# Fitting a helical minibinder to translation initiation factor IF-1

How does a binder grip a surface where nonpolar side chains lie among charged ones? Covering hydrocarbon is generally favorable, but covering a charge strips away water that must be compensated for. This is the problem posed by translation initiation factor IF-1 from the Patescibacteria group, approached here with a 93-residue minibinder.

Target sequence: MTKQQQNIEITGEVTQALPNTSFRVMLGPDAPAELVGKEILCMLAGKMRLYRIRVMPGDKVKVEMTPYDQTKGRIIFRDK

Starting binder: GPEEERERQSLAAIMTLMNIQDIIKEGGEEGKKAIRAFLSAFAKKNPSSAAEAAVMKKAISAKKVDYAAVFKALKAMPDVEKMLEDFEKAFYQ

The predicted pose of the binder on its target:
Amino acid sequence: MTKQQQNIEITGEVTQALPNTSFRVMLGPDAPAELVGKEILCMLAGKMRLYRIRVMPGDKVKVEMTPYDQTKGRIIFRDK
Amino acid sequence: GPEEERERQSLAAIMTLMNIQDIIKEGGEEGKKAIRAFLSAFAKKNPSSAAEAAVMKKAISAKKVDYAAVFKALKAMPDVEKMLEDFEKAFYQ
């Protein structure tokens, strides 16, 4: 029996701003065990861009990740 | 460099996949229609990616969307960074 896996949401902290509106994010303890404390490459979700939300190093964020690539994600929420 | 370009392309594929998932989740069949129209226009403007766009159109038209096929096509797409840019302008601007 094969199921299409769903995306997951993980908390993290932005560690670096990169060119082309990309960011490195350190994944937090709510990540799967093999990913806790790893840095992944992210971009802001389009909805955040639509609402003109910006992130900076040090910001706490929520990242959406797909089972298809555990080295990339998109930032879907910035904590206040 | 070539490694940085590959990373940008991979990120663009992931972002586009997740954007498509959102549009379909929020819009259902109307979302699928909007994405198919976008893909058709994109293929006309970007012939080098037309085969991959056609695969994506077929994958999202299934009753249960085949997101593995969508992602595989995005990973293979020469113009995937352009697709991300155009998608965001069409749906998020």
């Amino acid at each position: 029996m094969t199921k299409q896996q769903q995306n997951i949401e993980i908390t993290g902290e932005v560690t670096q701003a990169l060119p082309n509106t990309s960011f490195r994010v350190m994944l937090g303890p709510d990540a799967p065990a093999e990913l806790v404390g790893k840095e992944i490459l992210c971009m802001l979700a389009g909805k955040m861009r639509l609402y003109r939300i910006r992130v900076m190093p040090g910001d706490k964020v929520k990242v959406e990740m797909t089972p298809y690539d555990q080295t990339k994600g998109r930032i879907i929420f910035r904590d206040k | 460099g070539p490694e940085e370009e590959r990373e940008r392309q991979s990120l663009a594929a992931i972002m586009t996949l997740m954007n498509i998932q959102d549009i379909i989740k929020e819009g259902g069949e109307e979302g699928k229609k909007a994405i198919r129209a976008f893909l058709s226009a994109f293929a006309k403007k970007n012939p080098s990616s037309a085969a991959e766009a056609a695969v994506m159109k077929k994958a999202i038209s299934a009753k249960k969307v085949d997101y593995a096929a969508v992602f595989k096509a995005l990973k293979a797409m020469p113009d995937v960074e352009k697709m991300l840019e155009d998608f965001e302008k069409a749906f998020y601007q």

All structures and outcomes here come from computation, not from measurement.

In the starting model, the binder's helix 1 lies against target strands bearing Leu41, Met43, Glu64, Lys72 and Arg74. Helix 4 meets the target's loop residue Tyr68, and helix 5 reaches the target's Met43, Lys47 and Arg49. Each trial makes a mutation in the current lead, the best design so far, and is judged against it.

## Trial 1: M18L

The binder's Met18, in helix 1, rests against target Glu64, Met65, Thr66 and Arg74. Replacing it with leucine is predicted to improve binding, and this variant becomes the current lead.

Leu18 keeps those partners except Met65, while target Thr66 trades its contact with binder Ile14 for one with Leu17. Leucine is similarly nonpolar but less flexible, so it may fill the space at a smaller entropic cost.

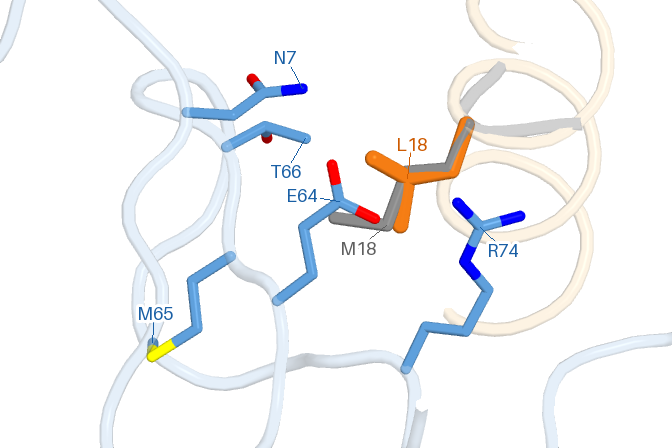
M18L among target Asn7, Glu64, Met65, Thr66 and Arg74, with the old side chain gray, the new one orange and target residues blue. Only one of the repeated predictions is pictured each time, with dashes for its possible hydrogen bonds; only those that persist from model to model count as bonds in the text.

## Trial 2: A68E

In binder helix 4, Ala68 touches the target's Tyr68. With glutamate here, predicted binding is essentially unchanged, and alanine stays.

Glu68 lies against the same tyrosine. Its carbon stem probably does the work of alanine's methyl group, leaving the charge in water.

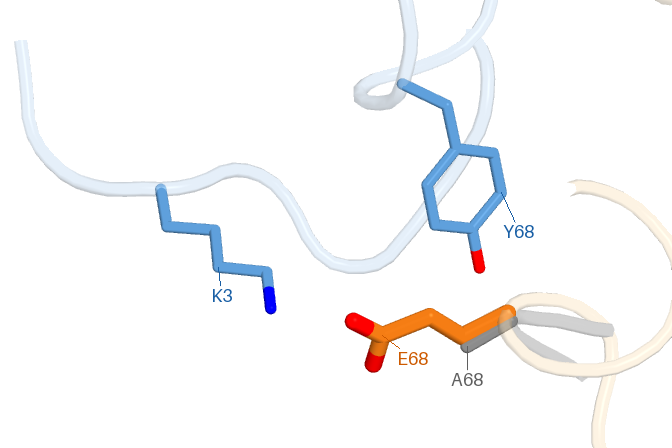
A68E with target Lys3 and Tyr68.

## Trial 3: I14R

Binder Ile14, in helix 1, contacts target Asp69 and Lys72. Arginine is predicted to impair binding severely and is not kept.

The variant has no reliably modelled binding position, so its contacts are unknown. Arginine could in principle pair with Asp69, but a long cation crowded beside Lys72 may cost more than that pairing returns.

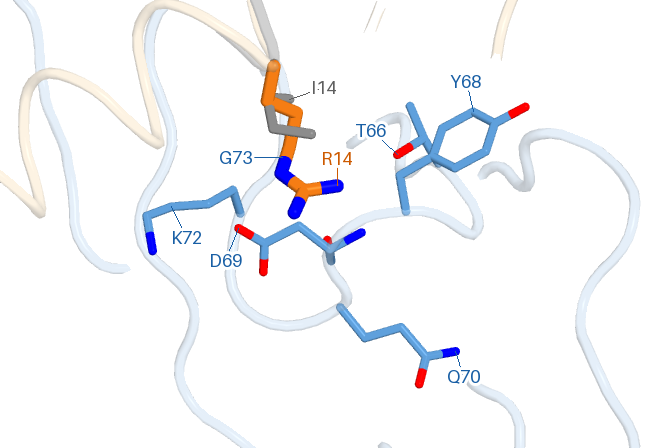
I14R superimposed on the current lead's pose, near target Thr66, Tyr68, Asp69 and Lys72.

## Trial 4: I14Y

The same binder isoleucine, beside target Asp69 and Lys72, now becomes tyrosine. Predicted affinity decreases, so Ile14 remains.

Tyr14 hydrogen-bonds to the backbone of target Thr66 and Lys72 and also touches Asp69 and Gly73. Binder Ser10 and Phe71 gain contacts, but binder Glu7 loses its salt bridge to Lys72, and Leu17 leaves target Thr66 and Tyr68. The new hydrogen bonds apparently do not repay the cost of accommodating a hydroxyl-bearing ring.

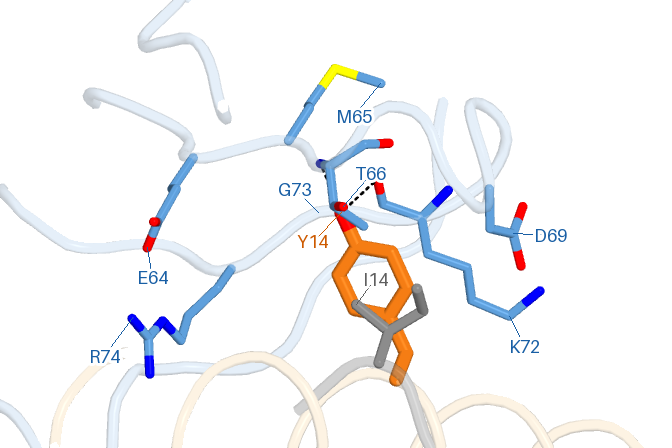
I14Y with target Thr66, Asp69, Lys72, Gly73 and Arg74.

## Trial 5: L18H

Histidine replaces binder Leu18, which sits against target Glu64, Thr66 and Arg74. The variant underperforms in silico by a wide margin and is dropped.

His18 keeps these neighbors, adds target Met65, and hydrogen-bonds to target Asn7 and Glu64. The contacts alone therefore do not explain the result. One possibility is that removing water from the polar ring costs more than its hydrogen bonds recover.

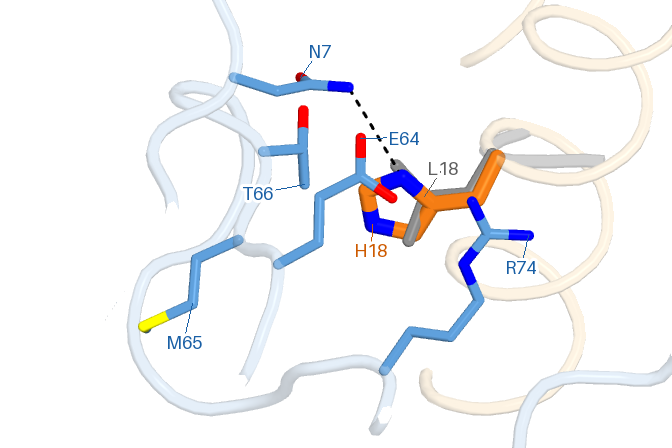
L18H amid target Asn7, Glu64, Met65, Thr66 and Arg74.

## Trial 6: L18D

Binder Leu18, still covering target Glu64, Thr66 and Arg74, is changed to aspartate. This is predicted to be strongly deleterious, and leucine is retained.

No dependable model of the complex emerges. Although Arg74 offers an opposite charge, aspartate would also sit near Glu64 and would remove most of the side chain's nonpolar surface.

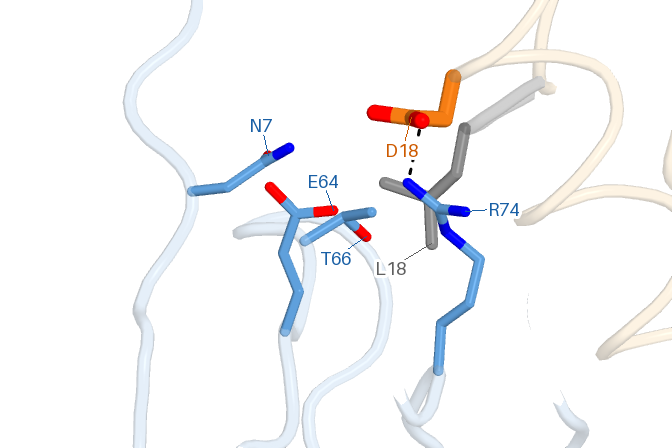
L18D with target Asn7, Glu64, Thr66 and Arg74.

## Trial 7: L11Y

The binder's Leu11, in helix 1, nestles among target Leu41, Cys42, Met43 and Lys72. With tyrosine in its place, predicted binding is greatly reduced, and the current lead stands.

Tyr11 hydrogen-bonds to target Ser22 and the Met43 backbone but gives up Cys42. In binder helix 5, Leu84 loses target Met43 and Tyr92 loses target Lys47. The larger ring may wedge that helix away from the target.

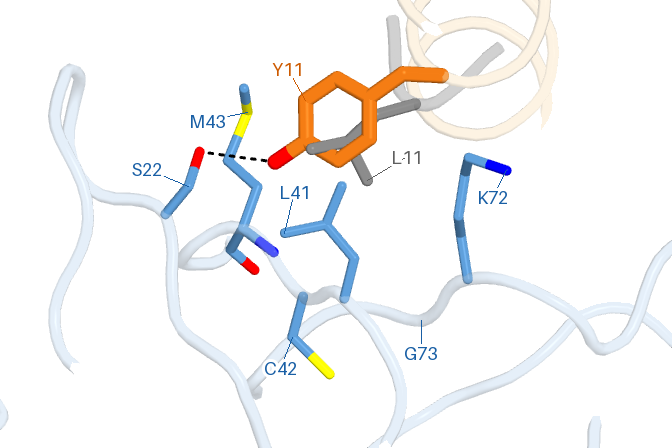
L11Y beside target Ser22, Leu41, Cys42, Met43 and Lys72.

## Trial 8: I14F

Phenylalanine takes the place of binder Ile14, next to target Asp69 and Lys72. The mutation is predicted to be neutral and is not carried forward.

Phe14 touches target Thr66, Lys72, Gly73 and Arg74. Binder Ser10 and Phe71 gain contacts, while Leu17 loses target Thr66. Since a ring is tolerated, tyrosine's predicted penalty probably traces to its hydroxyl and the adjustments that group requires.

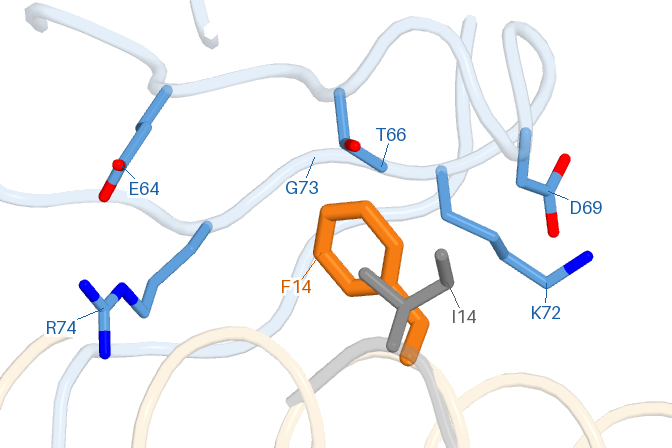
I14F among target Thr66, Asp69, Lys72, Gly73 and Arg74.

## Trial 9: L18K

Lysine is substituted for binder Leu18, over target Glu64, Thr66 and Arg74. Predicted affinity decreases sharply, so leucine stays.

The binder cannot be placed with confidence. Both charge signs have now fared poorly here, plausibly because either meets a like charge in Glu64 or Arg74. These target residues seem better treated as a surface of carbon stems than as salt-bridge partners for this position.

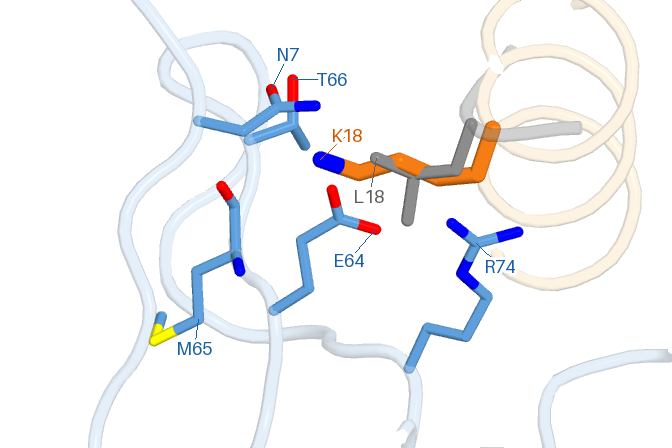
L18K with target Asn7, Glu64, Met65, Thr66 and Arg74.

## Trial 10: Q21S

Binder Gln21, in helix 1, hydrogen-bonds to the target's loop residue Asn7. Shortening it to serine is predicted to impair binding, and the mutation is set aside.

Ser21 only grazes Asn7. Binder Leu17 also loses target Thr66, although binder Tyr67 picks up target Gln5. Serine is polar too, but it probably lacks the reach to keep the hydrogen bond.

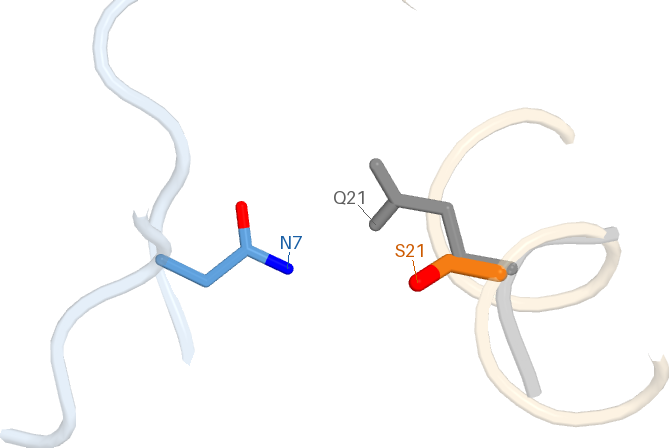
Q21S and target Asn7.

## Trial 11: L17D

In binder helix 1, Leu17 leans on the target's loop residues Thr66 and Tyr68. The aspartate variant heavily underperforms the current lead in silico and is discarded.

Asp17 makes only glancing contact with target Gln5 and Thr66. A short, strongly hydrated carboxylate is likely a poor substitute for hydrocarbon against a threonine and an aromatic ring.

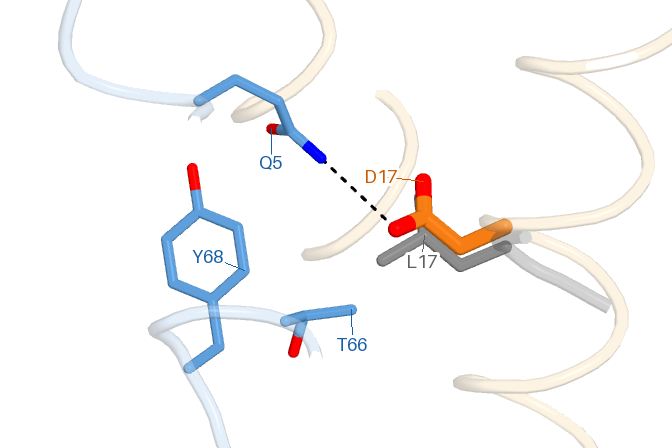
L17D near target Gln5, Thr66 and Tyr68.

## Trial 12: M15F

The binder's Met15, in helix 1, lies against target Met43 and Arg74. Phenylalanine here is predicted to be highly deleterious, so methionine remains.

Phe15 touches target Cys42 and Met43 but no longer Arg74. Among other shifts, binder Leu11 loses Cys42 and binder Leu18 loses target Thr66. The rigid ring seems to displace its neighbors, suggesting that shape matters here as well as hydrophobicity.

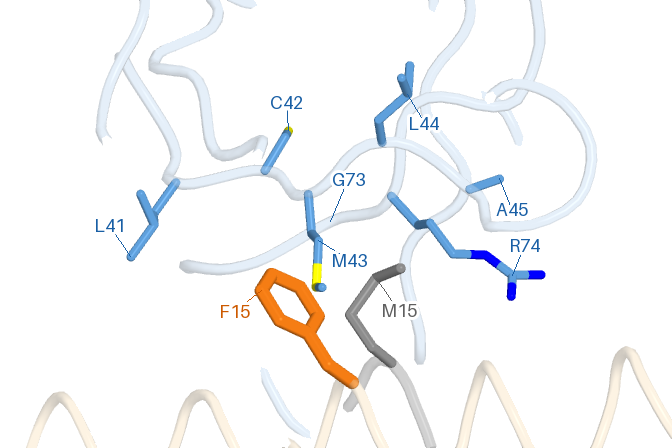
M15F with target Leu41, Cys42, Met43, Leu44 and Arg74.

## Trial 13: M15Q

Glutamine now replaces binder Met15 at target Met43 and Arg74. Predicted binding is reduced, and the current lead is kept.

Gln15 holds on to Met43 and hydrogen-bonds to the backbone of target Leu44. However, it loses Arg74, and binder Tyr92 loses target Lys47. Glutamine is close to methionine in length, so its polarity is the likelier cause.

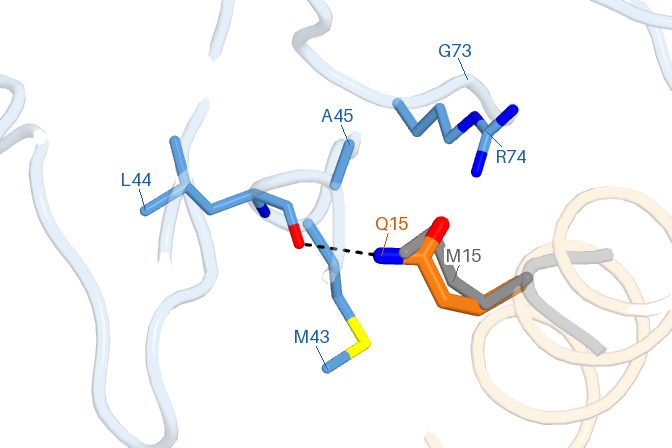
M15Q beside target Met43, Leu44, Ala45, Gly73 and Arg74.

## Trial 14: I14T

Binder Ile14, in contact with target Asp69 and Lys72, is changed to threonine. Predicted affinity increases, and the current lead now carries both M18L and I14T.

Thr14 retains only Lys72, but binder Ser10 now settles against that lysine and binder Phe71 against Asp69. A small branched residue with some polarity may suit this charged neighborhood. Related gains by Ser10 and Phe71 also accompany the aromatic variants, so those contacts cannot be the whole explanation.

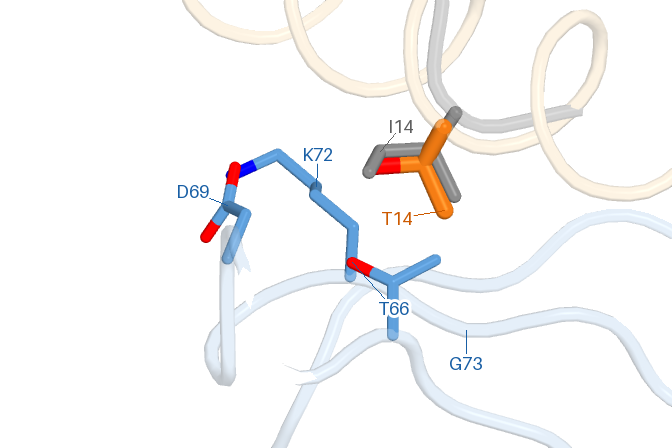
I14T with target Thr66, Asp69, Lys72 and Gly73.

## Trial 15: M83L

Met83, in binder helix 5, has no persistent contact with the target. Leucine leaves predicted binding about the same and is not adopted.

Leu83 does not engage the target either. This is the same substitution as at position 18, but here it presumably has no interface packing to alter.

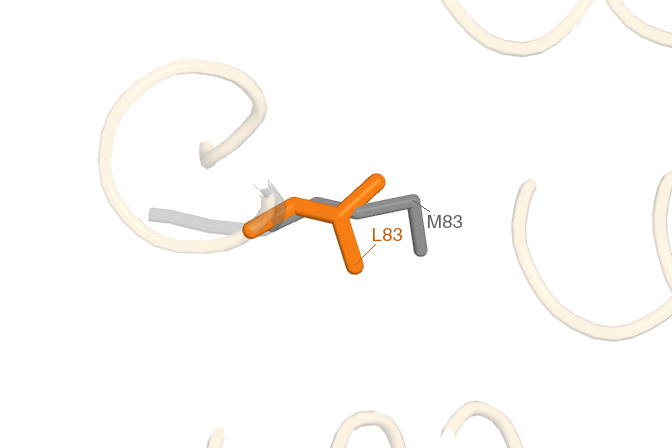
M83L, with no target residue close enough to draw.

## Trial 16: M15I

Binder Met15, against target Met43 and Arg74, becomes isoleucine. The variant performs on a par with the current lead in silico, and methionine stays.

Ile15 preserves both partners. Taken with phenylalanine and glutamine, this suggests that the position needs a medium-sized nonpolar side chain, with no special role for sulfur.

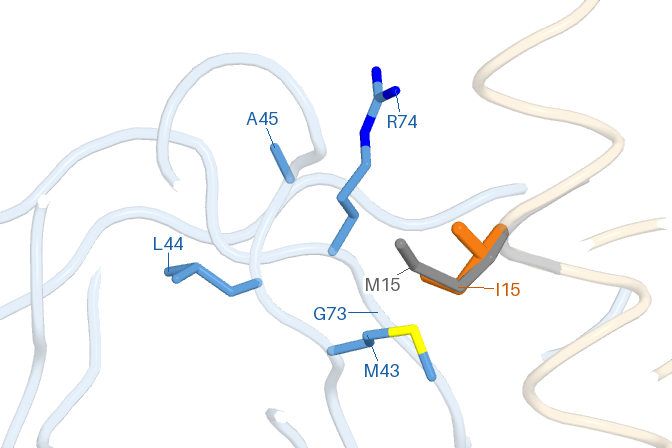
M15I among target Met43, Leu44, Ala45, Gly73 and Arg74.

## Trial 17: S61A

The binder's Ser61, in helix 3, makes no lasting target contact. Mutation to alanine is predicted to be neutral, so serine is retained.

Ala61 likewise stays off the interface, which probably explains the result. Elsewhere, binder Ser10 exchanges its contact with target Lys72 for a hydrogen bond to Asp69, without evident consequence.

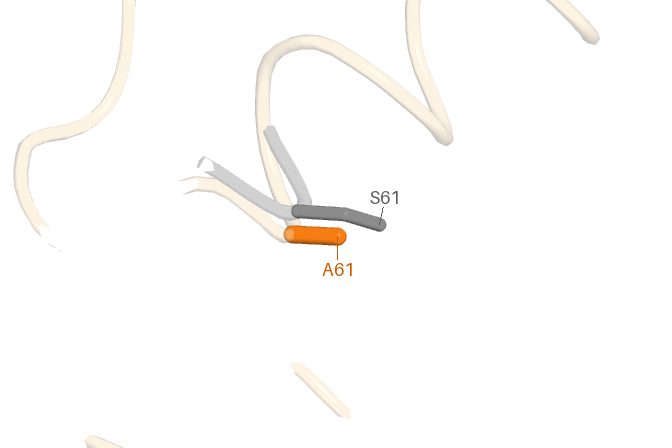
S61A, with no target residue near enough to be shown.

## Trial 18: K75M

Lys75, in binder helix 4, just brushes target Asp69. With methionine, predicted affinity is effectively unchanged, and the mutation is not kept.

Met75 has no consistent target partner, while binder Ser10 gains a hydrogen bond to Asp69. The lysine's marginal contact probably contributes little, despite the opposite charges.

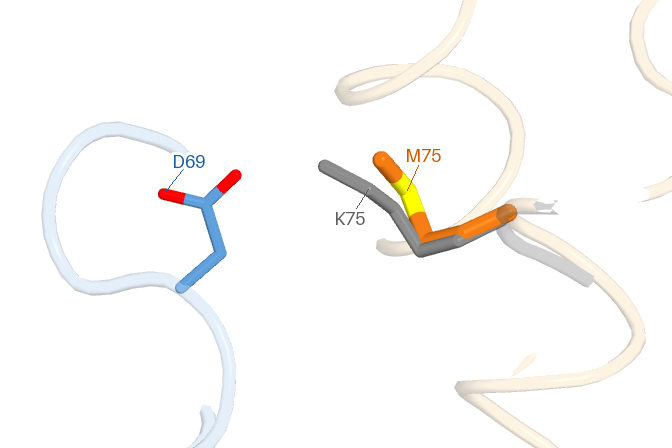
K75M and target Asp69.

## The resulting design

The best design overall carries M18L and I14T. It far outperforms the starting binder in silico, and its interface is predicted with confidence.

Final binder: GPEEERERQSLAATMTLLNIQDIIKEGGEEGKKAIRAFLSAFAKKNPSSAAEAAVMKKAISAKKVDYAAVFKALKAMPDVEKMLEDFEKAFYQ

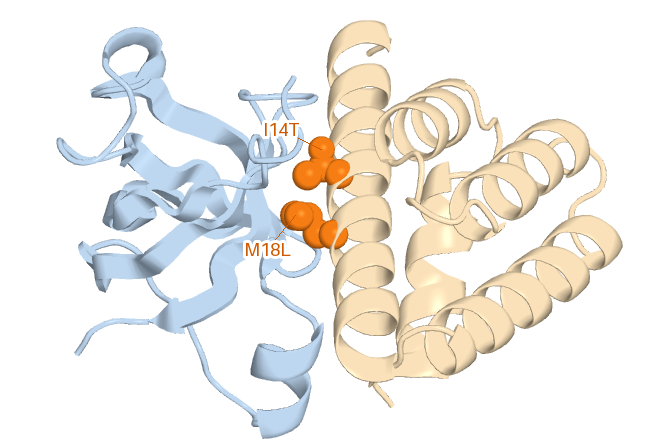
The whole final complex, with the target pale blue, the binder pale orange and the side chains changed by I14T and M18L as orange spheres.

## What this target wants from a binder

The predictions favor a helix 1 face built from medium-sized nonpolar side chains. Binder Leu11 fits the target's Leu41, Cys42 and Met43, and methionine or isoleucine at binder position 15 spans target Met43 and Arg74. Binder Leu17 covers target Thr66 and Tyr68, while binder Leu18 lies over target Glu64, Thr66 and Arg74. At binder position 14, beside target Lys72, threonine is preferred and isoleucine or phenylalanine is tolerated. Position 21 favors glutamine, which can reach target Asn7.

Around this core, the model has salt bridges from binder Glu7, Asp22, Glu26 and Glu88 to target Lys72, Arg74, Lys47 and Arg49, respectively. Binder Tyr67 and Phe71 meet target Tyr68. No trial tests these binder residues directly, and the mutations tried at positions 61, 68, 75 and 83 make little predicted difference.

The predictions argue against arginine at binder position 14, aspartate at 17, charged residues or histidine at 18, tyrosine at 11 or 14, phenylalanine or glutamine at 15, and serine at 21. Although this target is rich in charges, they favor well-fitted, uncharged side chains at the center of the interface over added charges or extra hydrogen bonds.